Side-chain replacements in an antibody against a Halomonas M23 peptidase domain

The antibody Fv covers a patch of the Halomonas peptidase M23 domain-containing protein where exposed strands present hydrophobic side chains, bordered by polar groups and several positive charges.

Target sequence: MRRFGADSRGTLQPMLLATQAGAKAQAVAPGEVRFADGMRQLGDVVIIHHADNLQTVYALCERILVRVGQQVSAGDPLCDVGQSSTTQRYDLLFDLRQGGKPIDPRQVLR

Starting antibody: VH: EVQLQESGPSLVKPSQTLSLTCSVTGDSITNGDWNWIRKFPGNKLEYMGYIDSDGDTDYSPSLKSRISITRDTSKNQHYLQLNSVTSEDTATYYCASHGLNYFPPFDYWGQGTTLTVSS VL: DIVMTQSHKFMSTSVGHRVSITCKASQDVSYMLAWYQQKPGQSPKLLIYWASDRYTGVPDRFTGSGSGTDFTLTISNVQSEDLADYFCQQLKRGPYTFGGGTKLEIK

This is the structural model for those sequences.
């Protein structure tokens, strides 16, 4: 599992969170959905814009449950976590950014 | 802390192949996408293509028949080839990064290298 | 290809004034738009991403707005160092095309 820390780009890497079959990614805070689609190498992705120029990213989804422009509350389901075809695990990729720079996501993961 | 630097010839003759190198420090080129962009004398920017973390490429359709982007991970360099150049390929060429995590787009750019195609 | 249009190639303003630079996409790009500043003799620098989010270190007098097809970069309290070319770029669908640029001149 990838942990928070400096990466080869000199910035912090997103976290890879172990989940289980049937798990849903949930919004960590209120915000607006700004992206809800697939990305290369990332499966389906949801990106939420929050207060204070914060953004959260939820990737490796197999089914998106929200749409661009939707307002969400903390705990709202965003997507079904997908299964890796390589590892067979259900891992969620999570990233927290401010001003385009990663910050320690453990600040919002409880 | 990521730095990119373009290098290569400043002059190439028509019909020849343009070859440029982007040298990267502060990150591995196996992380994220590594892009080529050029700026024409009229101040227009043109996106050319990228090589991704797996070494797969995607090119602008207008250049697809002439362009090749490759890499050497042991040197942490990626390369642009553009075949059969004409005077219309005279431009300043930039390499730029784009992170694996979709954030932020094209946050690090090289200094640029100007290439003239002239007989 | 998605065509990005900046309708004004040149704009003039004075220190302390406000200016707005527009960018129009030929099809919906949602929030997948970035703004770059390129000062004479320099490489482009990222100002705004996701249409409205400021990149780290960018002064708050630069604001981006819009979504879909119509986007605006607003520079309030313009400073002499804001003399530059400004480009928009869509990142919705490859190739990731740029607008034609707007040169901002300071009187």
């Amino acid at each position: 599992m990838r942990r928070f820390g400096a990466d080869s780009r000199g910035t912090l890497q997103p976290m890879l969170l172990a989940t289980q079959a049937g798990a849903k990614a949930q919004a960590v805070a209120p915000g607006e959905v700004r992206f809800a689609d697939g990305m290369r190498q990332l499966g389906d992705v949801v990106i939420i814009h929050h207060a204070d120029n914060l953004q959260t990213v939820y990737a490796l989804c197999e089914r998106i449950l929200v749409r661009v422009g939707q307002q969400v509350s903390a705990g709202d389901p965003l997507c079904d976590v997908g299964q890796s075809s390589t590892t067979q695990r259900y891992d969620l990729l999570f990233d927290l950014r401010q001003g385009g720079k990663p910050i320690d996501p453990r600040q919002v993961l409880r | 802390e990521v730095q990119l630097q373009e290098s290569g010839p400043s002059l190439v003759k028509p019909s020849q192949t343009l070859s440029l190198t982007c040298s990267v420090t502060g990150d591995s080129i196996t992380n994220g996408d590594w892009n080529w962009i050029r700026k024409f004398p009229g101040n227009k920017l043109e996106y050319m293509g990228y090589i991704d973390s797996d070494g797969d490429t995607d090119y602008s359709p207008s250049l697809k028949s002439r362009i090749s982007i490759t890499r050497d991970t042991s040197k942490n360099q990626h390369y642009l080839q553009l075949n059969s150049v004409t005077s219309e390929d005279t431009a300043t060429y930039y390499c730029a990064s784009h992170g694996l995590n979709y954030f932020p787009p094209f946050d690090y750019w090289g200094q640029g290298t100007t290439l003239t195609v002239s007989s | 290809d998605i065509v990005m249009t900046q309708s004004h190639k040149f704009m003039s303003t004075s220190v302390g004034h406000r200016v707005s630079i527009t960018c129009k996409a030929s099809q919906d790009v949602s929030y997948m738009l970035a703004w770059y500043q390129q000062k004479p003799g320099q490489s482009p620098k990222l100002l705004i991403y996701w249409a409205s989010d400021r990149y780290t270190g960018v002064p708050d007098r630069f604001t981006g707005s819009g979504s879909g097809t119509d986007f605006t970069l607003t520079i309030s309290n313009v400073q002499s160092e804001d003399l530059a070319d400004y480009f928009c770029q869509q990142l919705k669908r490859g190739p990731y095309t740029f607008g034609g640029g707007t040169k901002l001149e300071i009187k």

Residues are numbered sequentially along each chain. The heavy chain meets target R9, R40 and Q41 and reaches the strand surface around M39, L42 and V57. The light chain covers target R34, F35, H49 and the G99–K101 loop. All structures and binding changes here come from a computer's assessment of predicted interfaces, not from measurement. Each step is compared with the working design, the best so far.

Step 1. The replacements are heavy S53K+D54N+F103L and light Y31W. Heavy S53 grazes target Q41, D54 hydrogen-bonds to it, and F103 rests on target Q55 and R97. Light Y31 bonds to target E32 and lies against R34 and V68. The predicted effect is strongly negative, and the set is dropped. No reliable pose emerges, so the cause is unclear, though both aromatic contacts are altered at once.

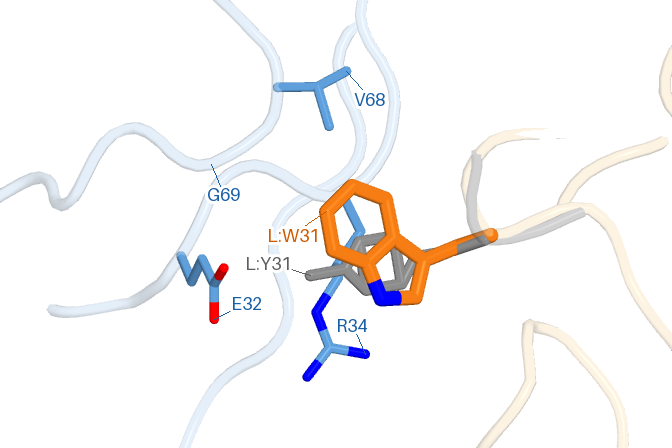
Light Y31W laid onto the earlier pose near target E32, R34 and V68, with the old side chain gray, the new one orange and target residues blue. Here and below, any dashes link polar atoms that lie close in one sampled model; the text goes by what most predictions agree on, which may be fewer bonds.

Step 2. Heavy G99K joins light S30G+S52D. Heavy G99 skims target R9, light S30 skims target R34 and V68, and light S52 hydrogen-bonds to R34. Predicted binding is about unchanged, so the working design stays. Light D52 forms a salt bridge with target R34, heavy K99 only brushes target S8, and light G30 makes no lasting contact. The charge pair may add little, or its partners may offset it.

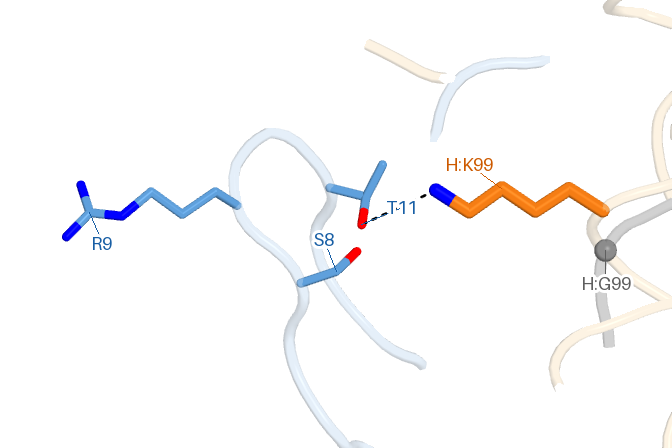
Heavy G99K near target S8, R9 and T11.

Step 3. Heavy S53Y+H98L comes with light D53N. The heavy residues lightly touch target Q41 and R9, respectively, while light D53 hydrogen-bonds to target H49 and Q55. This is expected to hurt badly and is discarded. The model cannot place the variant with confidence, leaving the added heavy-chain bulk and the lost light-chain charge impossible to separate.

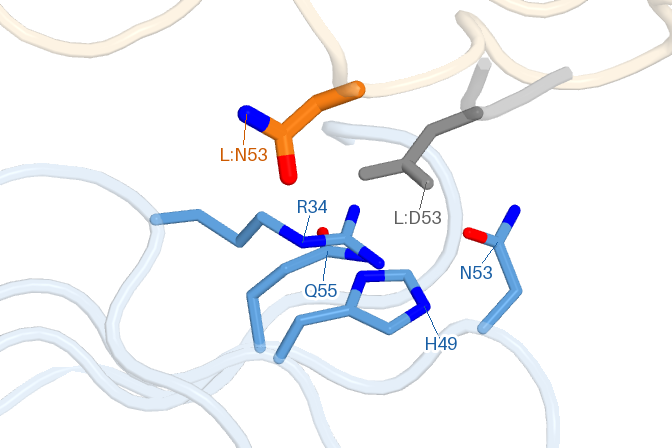
Light D53N beside target H49, N53 and Q55.

Step 4. Heavy S97Q+H98W enlarges residues that just reach target R9, and light D53Y replaces the partner of target H49 and Q55. The predicted effect is large and negative, and nothing is kept. Again there is no dependable pose. Every new side chain is larger, so crowding is plausible but unproven.

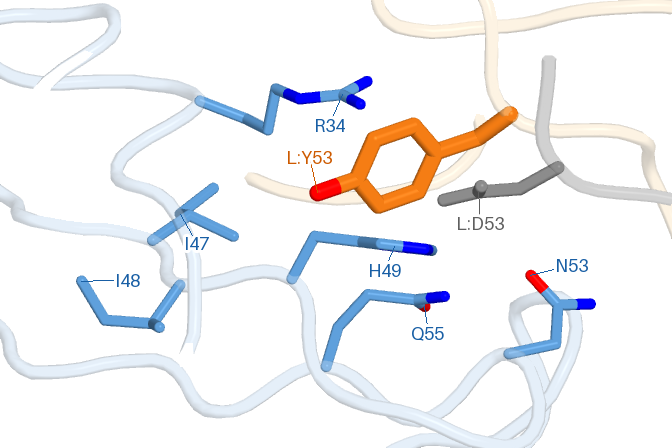
Light D53Y among target R34, I47, H49 and Q55.

Step 5. Next come heavy D27L+S28T+N31E and light Y55V. Heavy D27 bonds to and rests against target S8 and pairs with R9, while heavy S28 and N31 skirt that segment. Light Y55 lies along target K101 and hydrogen-bonds to it. The set is expected to hurt greatly and is rejected. The pose is uncertain, but removing polar partners from both basic residues may be costly.

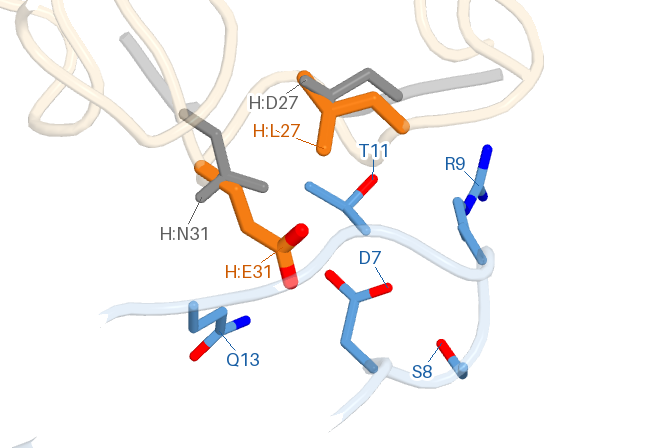
Heavy D27L+N31E near target D7, S8, R9 and T11.

Step 6. In heavy G26N+D54L+D107Q, the glycine grazes target S8 and R9, heavy D54 bonds to target Q41, and heavy D107 forms a salt bridge with target R9. The predicted effect is neutral, and the working design stands. Heavy N26 now leans on target R9 and heavy L54 on target Q41. Heavy Q107 gives up the salt bridge, while heavy E1 gains one with target K101, so gains and losses may cancel.

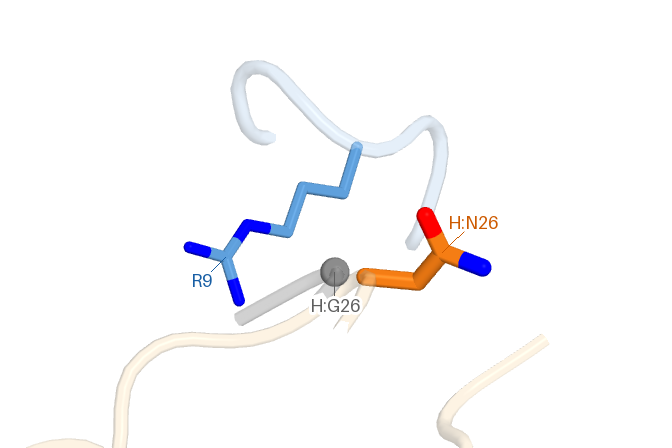
Heavy G26N beside target R9.

Step 7. Heavy D27N+S28D+L100Y is combined with light Y55H. Heavy D27 engages target S8 and R9, heavy S28 brushes S8, heavy L100 has no stable contact, and light Y55 holds target K101. The set is expected neither to help nor to hurt and is not retained. In a shifted pose, heavy D28 takes over the bridge to target R9, heavy N27 bonds to target T11, and heavy Y100 reaches target R97, K101 and P102. These contacts may compensate for light H55 letting go of K101.

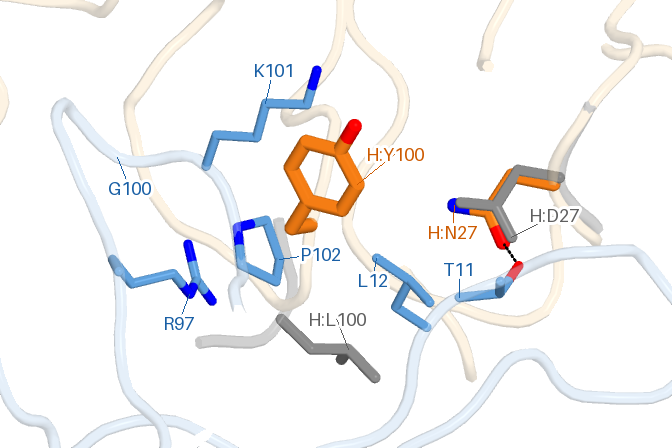
Heavy L100Y+D27N near target T11, R97, K101 and P102, with the old binder laid onto the new pose.

Step 8. Light M32Q+R93S changes a methionine resting on target F35 and an arginine with no consistent contact. The predicted effect is positive, and both enter the working design. Light Q32 still covers target F35, and light S93 stays uninvolved. Nearby, light Y49 settles against target Q55 and the light W50 backbone bonds to target R34. Better seating or less positive charge facing a basic surface could explain the gain.

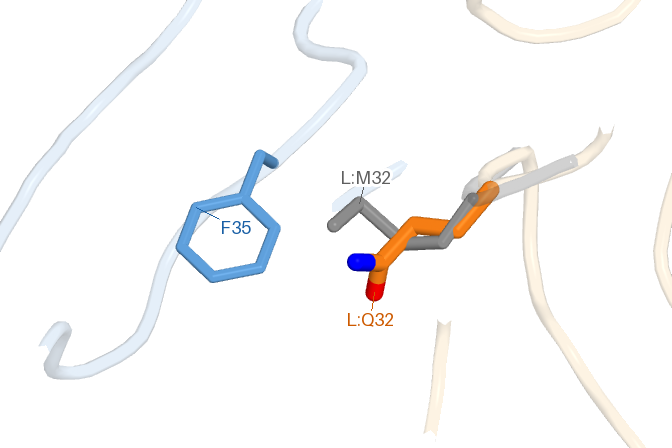
Light M32Q against target F35.

Step 9. The set is heavy D33E+Y102L with light Y49Q+W50V. Heavy D33 pairs with target R40, and heavy Y102 nestles among target M39, L42, I47 and V57 while bonding to D95. Light Y49 spans target Q55, G99 and G100, and light W50 covers target F35 and I47. The predicted effect is severely negative, and the variant is abandoned. No trustworthy pose results, probably because smaller side chains cannot replace so much aromatic surface.

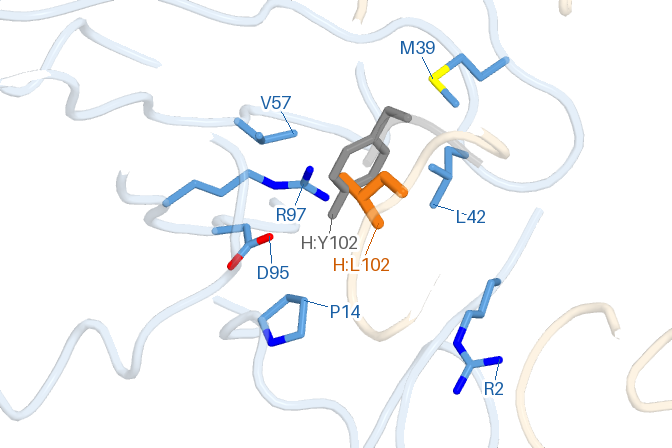
Heavy Y102L among target M39, L42, V57 and D95.

Step 10. Heavy D107E accompanies light S52D+D53S. In the working design, heavy D107 only grazes target R9, light S52 bonds to target R34, and light D53 bonds to target H49 and Q55. This is expected to help, and all three are carried forward. Heavy E107 forms a salt bridge with target K101, light D52 forms one with target R34, and light S53 keeps the bond to H49. Glutamate's extra reach may matter, particularly as light S52D brought no net gain with other partners in step 2.

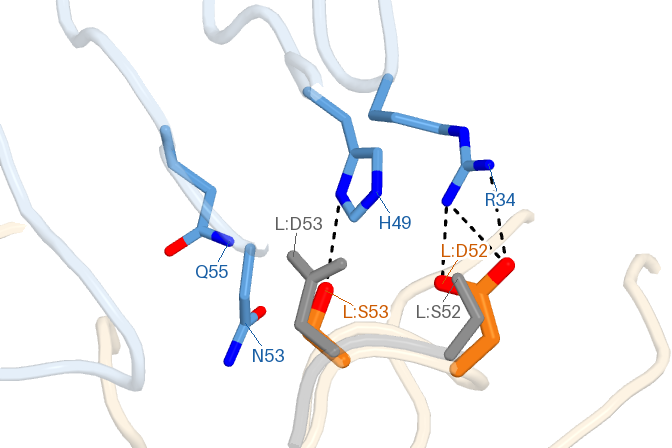
Light S52D+D53S facing target R34, H49 and Q55.

Step 11. Heavy D54L+Y102I is paired with light S53G+Y55F. Heavy D54 bonds to target Q41, and heavy Y102 has no steady contact in the working design's current model. Light S53 bonds to target H49 and light Y55 to target K101. The predicted effect is negative, so the set is dropped. Heavy L54 touches target Q41, heavy I102 meets target P14 and D95, and light F55 still lies on K101, but the old hydrogen bonds vanish. Since heavy D54L was tolerated in step 6, the lost hydroxyls are likelier causes.

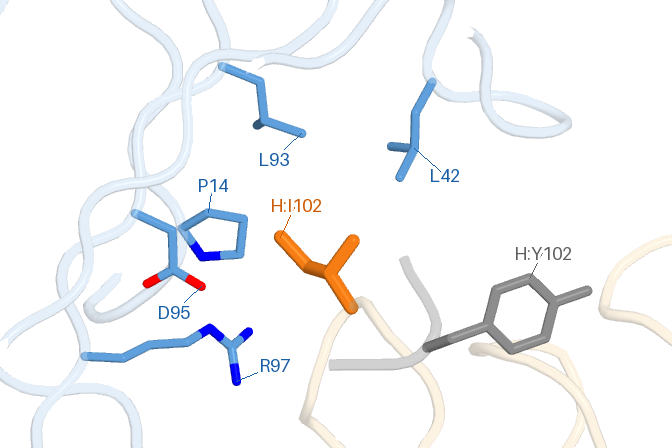
Heavy Y102I near target P14, L42 and D95, with the old binder laid onto the new pose.

Step 12. Heavy G32S+Y50P+Y102F goes with light D52H. Heavy G32 and Y102 lack stable contacts, heavy Y50 bonds to and rests on target R40, and light D52 pairs with target R34. The change is expected to hurt and is not kept. The pose moves: heavy P50 loses target R40, heavy F102 merely brushes it, and light H52 touches target R34 without a salt bridge. Weaker holds on these arginines may outweigh a new bridge from heavy D54 to R40.

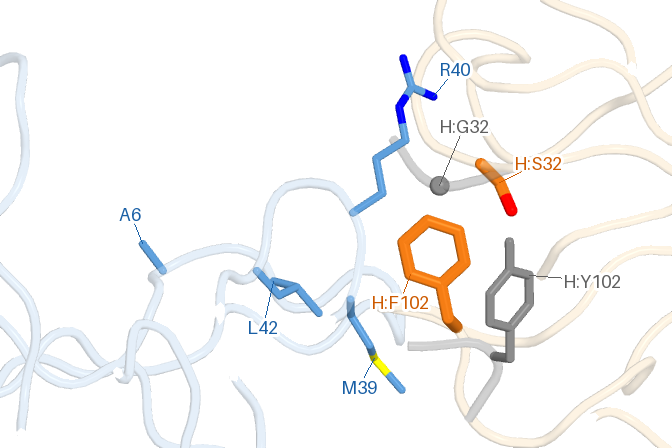
Heavy Y102F+G32S near target M39, R40 and L42.

Step 13. Heavy G32Y+L100G and light R54Q alter a glycine without a contact, a leucine now resting on target P14, and an arginine whose backbone bonds to target N53. Little predicted effect follows, and the working design remains. Heavy Y32 skims target T11 and heavy G100 loses P14, suggesting the leucine contributes little. Light Q54 preserves the backbone bond, which needs no particular side chain.

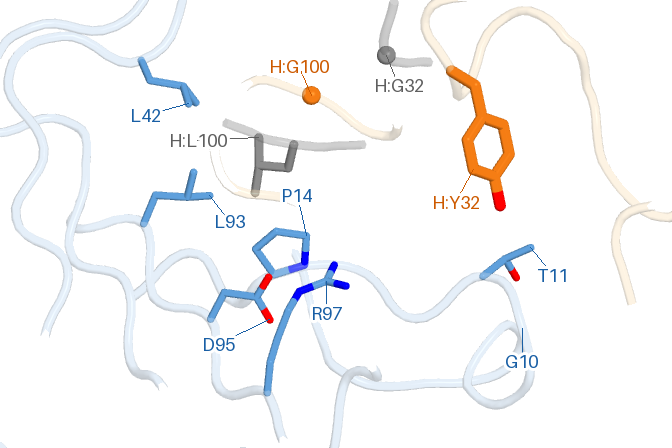
Heavy L100G+G32Y near target T11, P14 and L42.

Step 14. Heavy S28Y+D52E+S53V+E107R replaces residues that respectively graze target S8, pair with R40, bond to Q41 and pair with K101. It is expected to hurt considerably and is discarded. Heavy E52 still bridges to target R40, but heavy D33 and Y50 lose contacts there, and heavy V53 cannot hydrogen-bond through its side chain. Heavy Y28 and R107 find no partner. Reversing the charge beside target K101 probably adds to the disruption around R40.

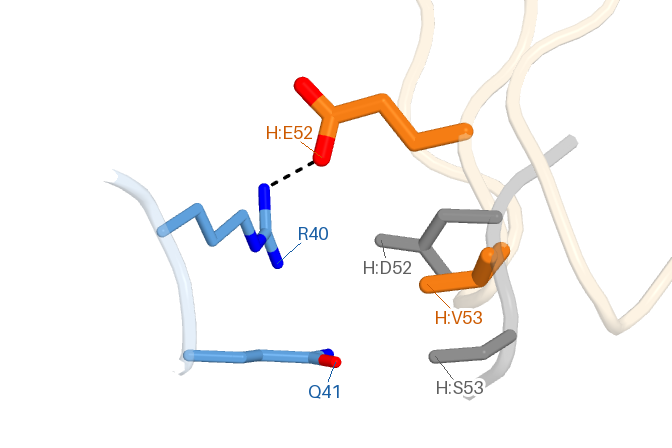
Heavy D52E+S53V beside target R40 and Q41.

Step 15. Heavy E107D shortens the acid paired with target K101, and light Q32F replaces the glutamine on target F35. The predicted effect is sharply negative, and neither is adopted. Heavy D107 loses the bridge and only skims target R9, while light F32 still contacts F35. The visible loss points to insufficient reach, although the bulkier ring may also contribute.

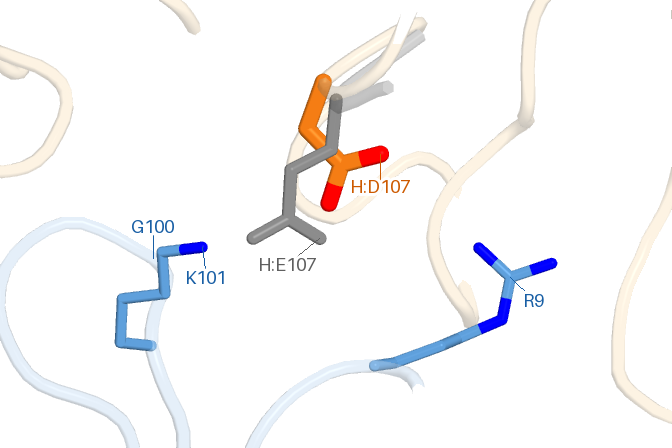
Heavy E107D near target R9, G100 and K101.

Step 16. Of the residues changed in heavy D58Y+H98N+G99I+L100Y, only L100 has a steady contact, with target P14. The set is expected to help and becomes part of the working design. Heavy Y100 lies against target P14 and R97 and hydrogen-bonds to the L12 backbone. Heavy I99 brushes target T11, while heavy Y58 and N98 make no lasting contact. Heavy D27 also gains contact with target T11, and heavy Y102 with target L93. The tyrosine at 100 is a plausible contributor, but step 7 suggests its value depends on context.

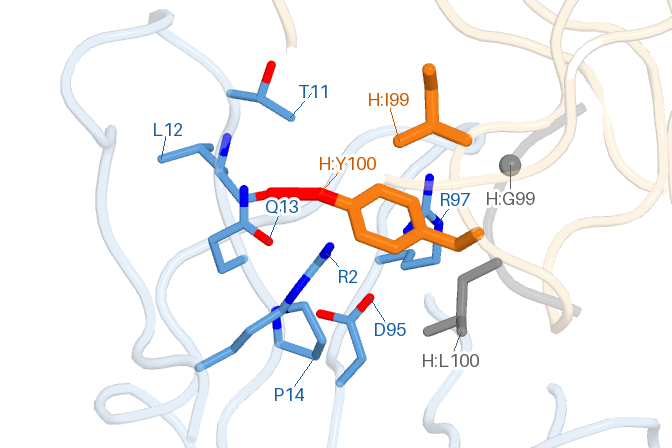
Heavy L100Y+G99I near target T11, L12, P14 and R97.

Step 17. Heavy Y100L+E107A and light D52S replace the tyrosine touching target L12, P14 and R97 and the acids paired with target K101 and R34. The predicted effect is strongly negative, so the working design is unchanged. Heavy L100 retains only target P14, heavy A107 has no partner, and light S52 falls back to a hydrogen bond with target R34. A new bridge from light K92 to target D37 apparently cannot make up for these losses.

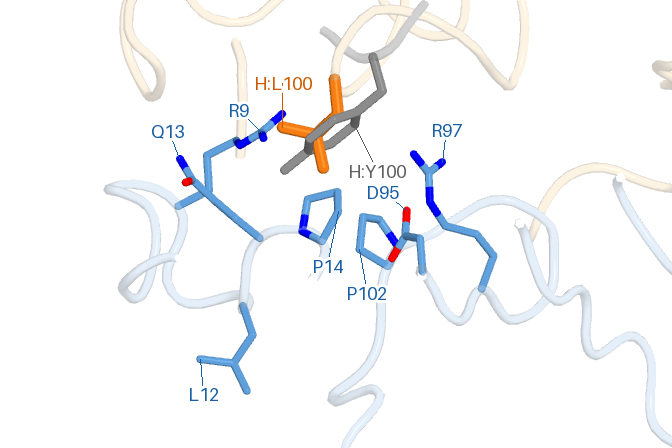
Heavy Y100L near target L12, P14 and R97.

The best design is that of step 16, carrying heavy D58Y+H98N+G99I+L100Y+D107E and light M32Q+S52D+D53S+R93S. Its interface is modelled confidently, and it is predicted to bind far better than the start.

Final antibody: VH: EVQLQESGPSLVKPSQTLSLTCSVTGDSITNGDWNWIRKFPGNKLEYMGYIDSDGDTYYSPSLKSRISITRDTSKNQHYLQLNSVTSEDTATYYCASNIYNYFPPFEYWGQGTTLTVSS VL: DIVMTQSHKFMSTSVGHRVSITCKASQDVSYQLAWYQQKPGQSPKLLIYWADSRYTGVPDRFTGSGSGTDFTLTISNVQSEDLADYFCQQLKSGPYTFGGGTKLEIK

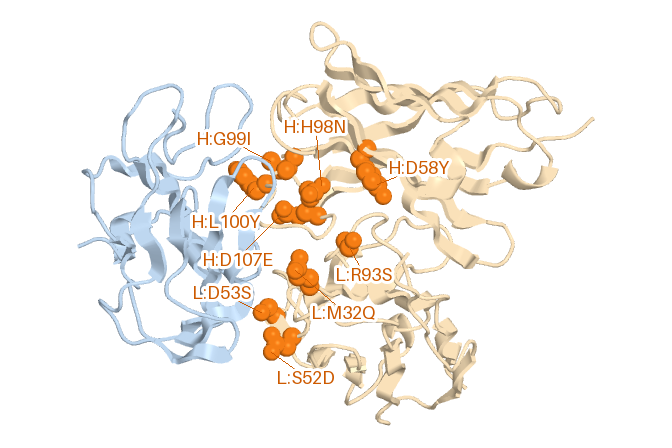
The final complex, with the target pale blue, the antibody pale orange and side chains that differ from the start as orange spheres.

The predictions favor acids positioned to reach the target's basic residues: heavy D27 for R9, heavy D33 and D52 for R40, light D52 for R34, and glutamate at heavy 107 for K101. They also favor broad aromatic contacts. In the final model, heavy Y100 covers target P14 and R97, heavy Y102 occupies the M39, L42 and V57 surface, and light W50 covers target F35 and I47. Heavy Y50 and light Y49 and Y55 combine packing with hydrogen bonds at target R40, Q55 and K101, respectively. A small polar side chain suits light 53 beside target H49, and glutamine suits light 32.

The predictions argue against shortening, neutralizing or reversing heavy E107, stripping several rings or hydroxyls together, and disturbing the group around target R40. Because every step combines replacements, these preferences for individual positions remain inferences.